Engineer: The target is a polyhydroxyalkanoic acid system protein from Pseudomonadota: MADLHILREHSLGFAAARKIAFQWAEQAEQDFDMECTYVEGEGLDEVIFKRSGVSGMLQVSDSKFELSAKLGFLLGAFKDKIEAEIVKNLDQLLKPKAAAKAGAKKK

The starting design is an 85-residue minibinder: GPEEEEREIIRALLFLGFHLYLITGNVDVAEELALRIVALIMEEVEKMSGERRRRLKRALRRAARLIRRFFRRERRRARRERRRQ

Here is the predicted structure of the unmutated complex.
Amino acid sequence: MADLHILREHSLGFAAARKIAFQWAEQAEQDFDMECTYVEGEGLDEVIFKRSGVSGMLQVSDSKFELSAKLGFLLGAFKDKIEAEIVKNLDQLLKPKAAAKAGAKKK
Amino acid sequence: GPEEEEREIIRALLFLGFHLYLITGNVDVAEELALRIVALIMEEVEKMSGERRRRLKRALRRAARLIRRFFRRERRRARRERRRQ
């Protein structure tokens, strides 16, 4: 059972999304010393990743990125709080605000 | 061991920040969320006692530094990719 489960919908299409997932796996191996296995399927690819302290799976399709991860004993004890913090702040940080307009930020 | 626990929490938090970048598509949002999560866990660690609290606080401070370094690199990478587009 995963301690953390996060889903992100996308409209990139499968070809572009699997390129991102593959680059994600390569970077995880290079920057985090993660053991990654890339499994190609029909309309669904999976990146299985593991290392001491974190393991799980990233699934990618034509419409979703879905991450399931176990975060080790300590972080697992706070999984509900971590997930709640992500969901709560993600919506607020990504939503357009009354003061924020399209193209207002150019740098 | 105790050193392994520190490495594990640092790795997990960095990796969490990395996948927040994937799901948000935004380096600034991902970094802010990752650092907020570090702060939330730090508050919980303060309720612990003894040497484990000290070790975990040290690990959390290091994780925050590494998260900032990681996202600094990602901003440069994103900027270069946009330019070459």

What does the site look like?

Analyst: Structures and binding effects here all come from prediction; none is measured. The binder's first helix lies against a largely hydrophobic surface that includes target W24, F32, V54, L67 and L75. Its second helix runs along target F78, K81, I82, E85, I86, N89 and L93. Its third reaches the edge near target D31.

Engineer: What happens when the binder takes I9F and F18H?

Analyst: The mutant ranks better than the start, and both mutations carry forward. F9 covers target L74 and L75, as isoleucine did. H18 keeps the old ring's contacts with target W24, Q27, A28 and F32 and adds a hydrogen bond to the W24 backbone. A ring that both packs and hydrogen-bonds plausibly suits this partly polar spot, though either mutation could supply the gain.

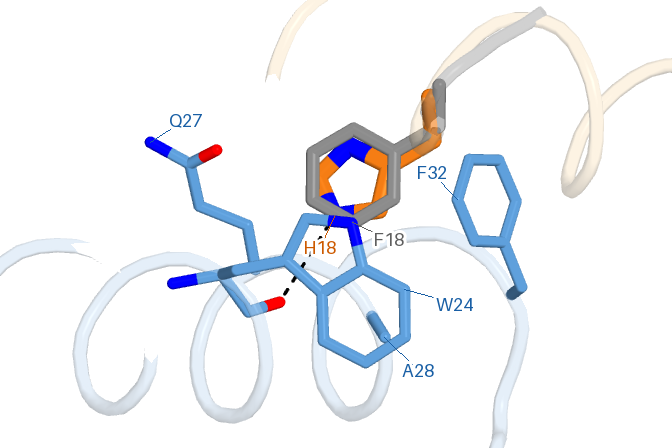
F18H beside target W24, Q27, A28 and F32, with the old side chain gray, the new one orange and target residues blue. Here and below, any dashes link polar atoms that lie close in one sampled model; the description keeps to bonds found in a majority of the models.

Engineer: And L33I, in the second helix?

Analyst: The calculation favors it, so it joins the best design so far. Both side chains touch target I86, N89 and L90, but isoleucine trades contact with E85 for L93. Branching closer to the backbone seems to turn its hydrophobic bulk from a charged neighbor toward a nonpolar one.

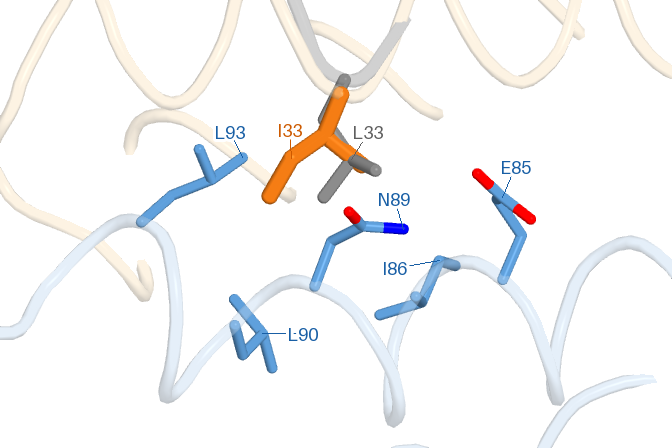
L33I with target E85, I86, N89, L90 and L93.

Engineer: How about E4Q with L40A?

Analyst: This pair ranks better and is kept. Binder E4, in the opening loop, only grazes target S52, and Q4 has no lasting contact. A40 still meets target K81 and E85, while binder M48 picks up target F78. Leucine may be needlessly greasy between charged residues, but its removal cannot be separated from the charge change at position 4.

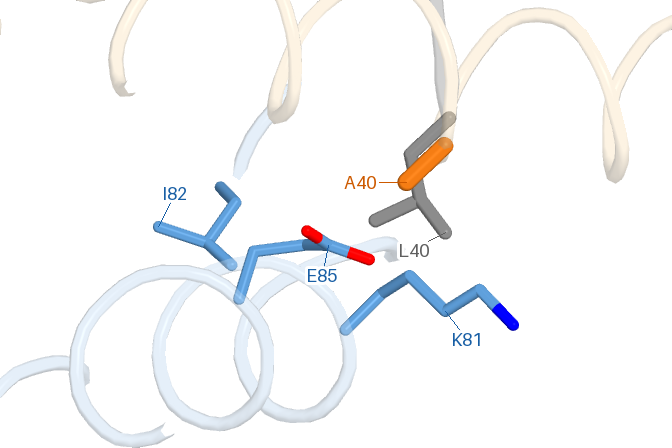
L40A with target K81, I82 and E85.

Engineer: What does I23M do at the end of the first helix?

Analyst: It ranks far worse and is dropped. I23 rests against target R8 and L90; methionine keeps both and also reaches target I6. Elsewhere, binder V29 loses target L94. The contacts hardly explain so large a fall. Perhaps this spot needs isoleucine's compact, rigid shape more than extra reach.

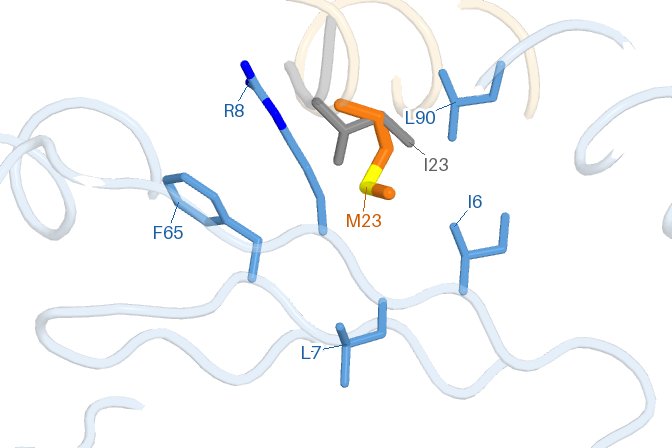
I23M with target I6, L7, R8, F65 and L90.

Engineer: What about E32R together with R77H?

Analyst: The calculation strongly disfavors them, and neither stays. Binder E32 lies against target L93, and binder R77 forms a salt bridge with target D31. Neither replacement holds a steady contact. Histidine is shorter than arginine and mostly uncharged, so the lost bridge is a plausible cost, as is weaker packing around target L93 and L94.

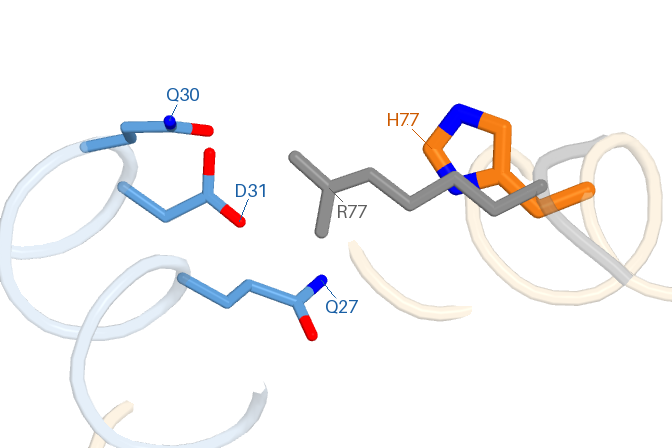
R77H with target Q27, Q30 and D31.

Engineer: Suppose the mutant has E8H and I23L.

Analyst: It ranks far worse, leaving the best design so far unchanged. H8 sits on target S52 and G53, like the glutamate before it. L23 touches target I6 and R8 and makes a backbone hydrogen bond to R8, but loses L90. Given I23M, I suspect the shape at position 23, although E8H may contribute.

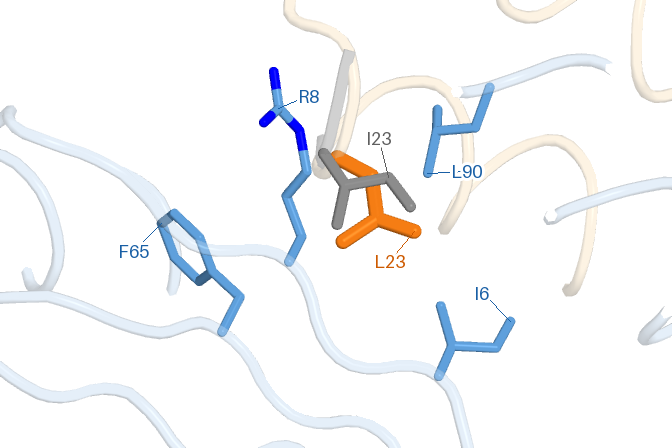
I23L with target I6, R8, F65 and L90.

Engineer: How do E32Y and A40W fare?

Analyst: Far worse in the ranking, so both are discarded. Binder E32 was against target L93, and A40 against target K81 and E85. The mutant has no reliable predicted placement, so its contacts cannot be read. Large rings might crowd the meeting helices, but that is conjecture.

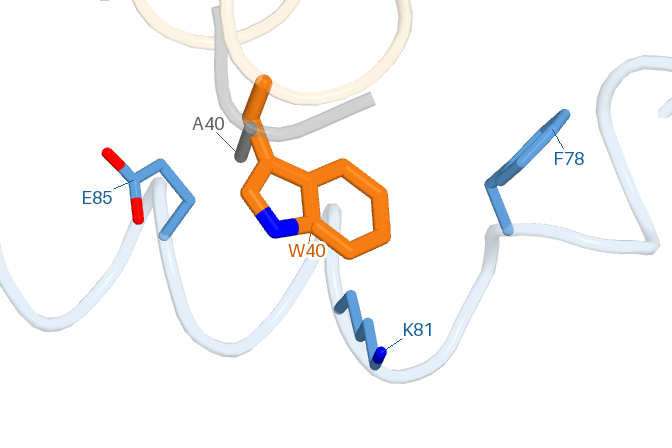
A40W with target F78, K81 and E85.

Engineer: And N26I with V29M?

Analyst: These too are strongly disfavored and set aside. Binder N26, in the loop between the first two helices, brushes target A102, while V29 lies on target L93 and L94. Again the prediction settles on no dependable arrangement. Isoleucine could disturb the turn, or methionine could overfill valine's space.

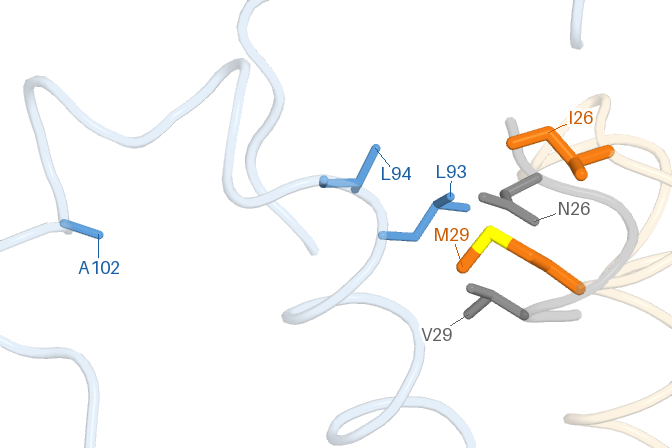
V29M and N26I with target L93, L94 and A102.

Engineer: What comes of E44D?

Analyst: It ranks about the same, and glutamate stays. Either acid touches target F78 and K81 and forms a salt bridge with K81. The flexible lysine can presumably accommodate the shorter side chain.

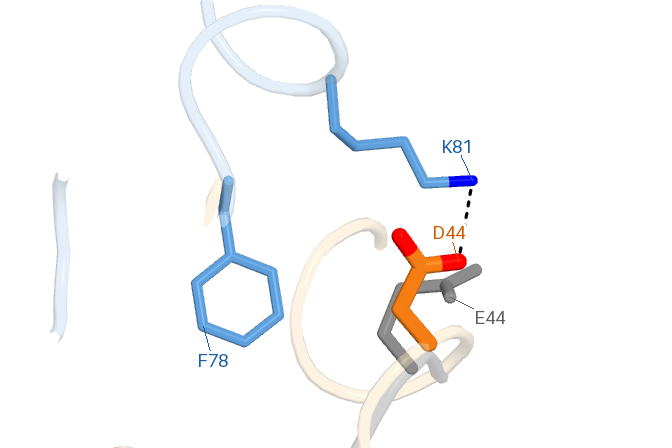
E44D with target F78 and K81.

Engineer: What about E8P and E32M?

Analyst: The calculation favors this mutant, which becomes the best design so far. P8 keeps contact with target S52 but leaves G53. M32 stays on target L93, a more natural partner for methionine than for a charged glutamate. Binder R11 also gains a hydrogen bond to the backbone of target F32, while losing one to S52. The improvement belongs to the pair; neither is tested alone.

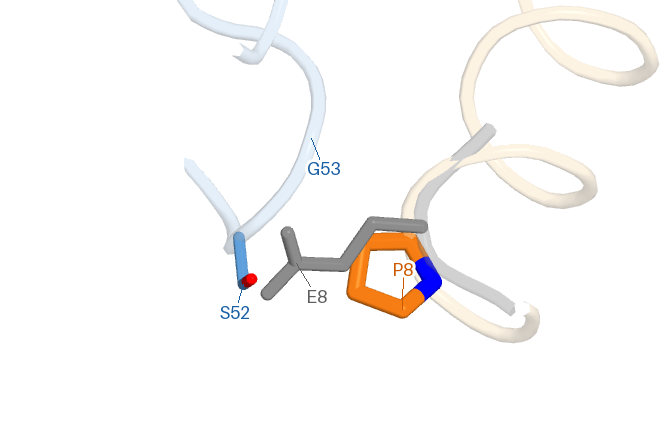
E8P with target S52 and G53.

Engineer: From there, what happens with R11T and I23M?

Analyst: The mutant ranks far worse and is not kept. Binder R11 hydrogen-bonds to the backbones of target F32 and S52 and lies along R51; the short threonine only skims R51. M23 adds target I6 but loses the backbone hydrogen bond to target R8. Since I23M alone was very costly earlier, it could explain much of this.

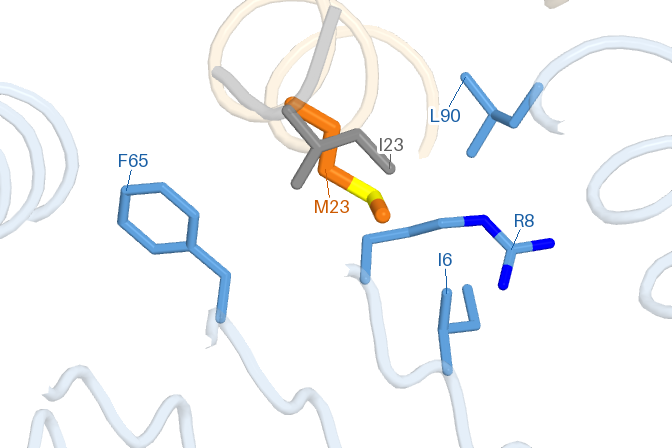
I23M with target I6, R8, F65 and L90.

Engineer: And P8E with A12G?

Analyst: That ranks worse, so P8 and A12 remain. The restored glutamate hydrogen-bonds to target S52 and regains G53. Alanine's methyl group sits on target V54, whereas glycine scarcely reaches V54 or L75. Glycine removes packing and tends to loosen helices, which may matter here, but losing proline could also count.

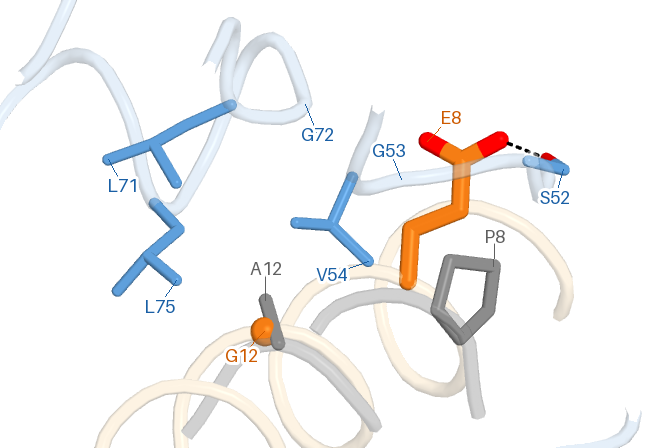
P8E and A12G with target S52, G53, V54, L71, G72 and L75.

Engineer: What if P8E accompanies I23M?

Analyst: The calculation disfavors that heavily, and both are dropped. Binder E8 touches target S52 and G53. M23 shifts from target L90 toward I6 and F65, still touching R8 but without the backbone hydrogen bond. Methionine here accompanies a large fall in each setting, which points to it as the main cause.

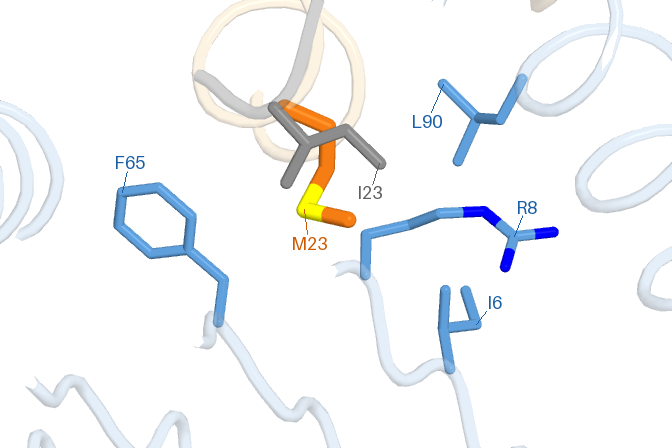
I23M with target I6, R8, F65 and L90.

Engineer: How does P8E do with R11T?

Analyst: It ranks worse, and the best design so far stands. Binder E8 again hydrogen-bonds to target S52. T11 touches target R51 but lacks arginine's bonds to the F32 and S52 backbones. The fall is milder than with either mutation beside I23M. P8E appears in both of the milder losses, hinting that proline helps without establishing it.

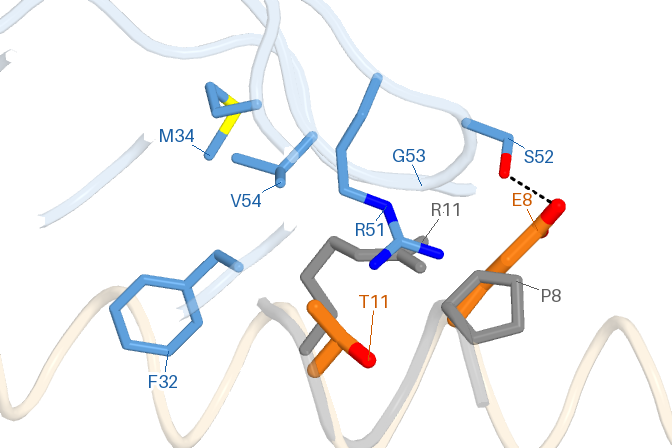
R11T and P8E with target F32, M34, R51, S52, G53 and V54.

Engineer: What about P2E and R11I?

Analyst: The ranking is essentially unchanged, and neither is adopted. Binder position 2 makes no steady target contact either way. I11 gives up arginine's hydrogen bonds but packs against target F32 and R51. Those bonds therefore look dispensable, perhaps because hydrophobic contact can compensate.

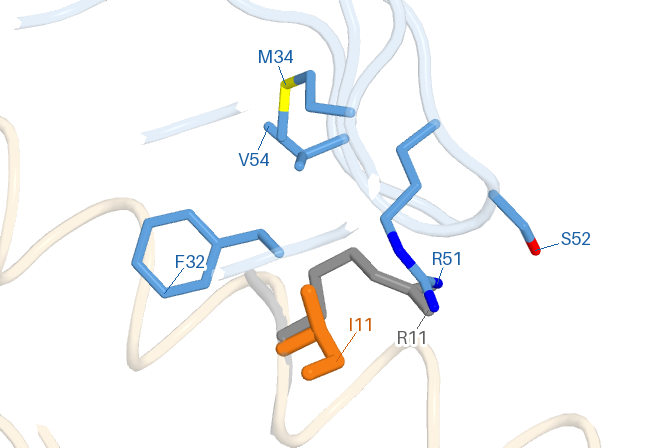
R11I with target F32, M34, R51, S52 and V54.

Engineer: And H19N with E44T?

Analyst: They rank far worse and are left out. N19 keeps histidine's contacts with target W24 and L67 and adds a hydrogen bond to W24, while binder H18 loses one to that residue. T44 keeps target F78 but loses K81 and the salt bridge. Since aspartate was tolerated, the missing charge is a reasonable suspect, as is the missing ring at position 19.

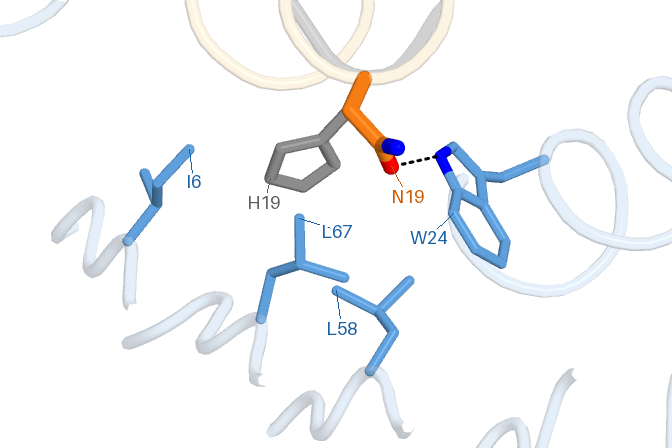
H19N with target I6, W24, L58 and L67.

Engineer: Which design is best overall?

Analyst: The one carrying E4Q, E8P, I9F, F18H, E32M, L33I and L40A. It ranks far better than the start, with a confidently predicted interface: GPEQEERPFIRALLFLGHHLYLITGNVDVAEMIALRIVAAIMEEVEKMSGERRRRLKRALRRAARLIRRFFRRERRRARRERRRQ

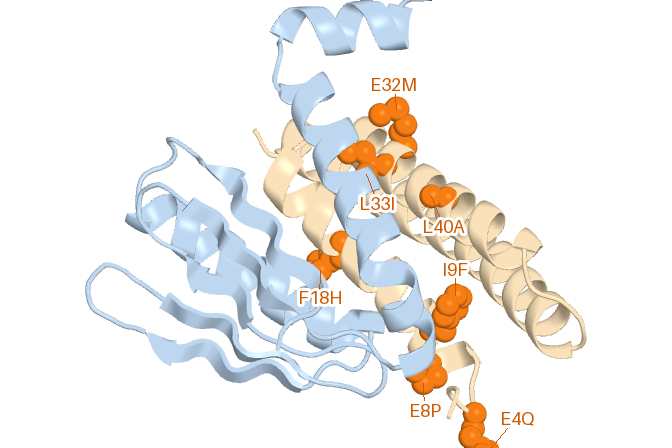
The whole final complex, with the target pale blue, the binder pale orange and side chains that differ from the start as orange spheres.

Engineer: So what does this target want from a binder?

Analyst: The predictions favor a largely hydrophobic first helix, with F9 on target L74 and L75, A12 on V54, and F15 among W24, M34, F49, V54 and L67. Beside target W24, they favor histidines at binder positions 18 and 19. Position 11 accepts arginine or isoleucine. The clearest preference is isoleucine at 23, against target R8 and L90.

On the second helix, they favor V29 and M32 against target L93, isoleucine at 33 by target N89, a small residue at 40, and an acid at 44 for target K81. Binder I37 and I41 supply packing on target I82, and a positive charge on the third helix complements target D31. Several of these preferences rest on paired mutations, and F15, I37 and I41 are never varied.

The main thing to avoid is methionine at 23. Leucine there, glycine at 12, large rings at 32 and 40, and losing the salt bridges to target K81 or D31 are also suspect, though each is seen only alongside another mutation.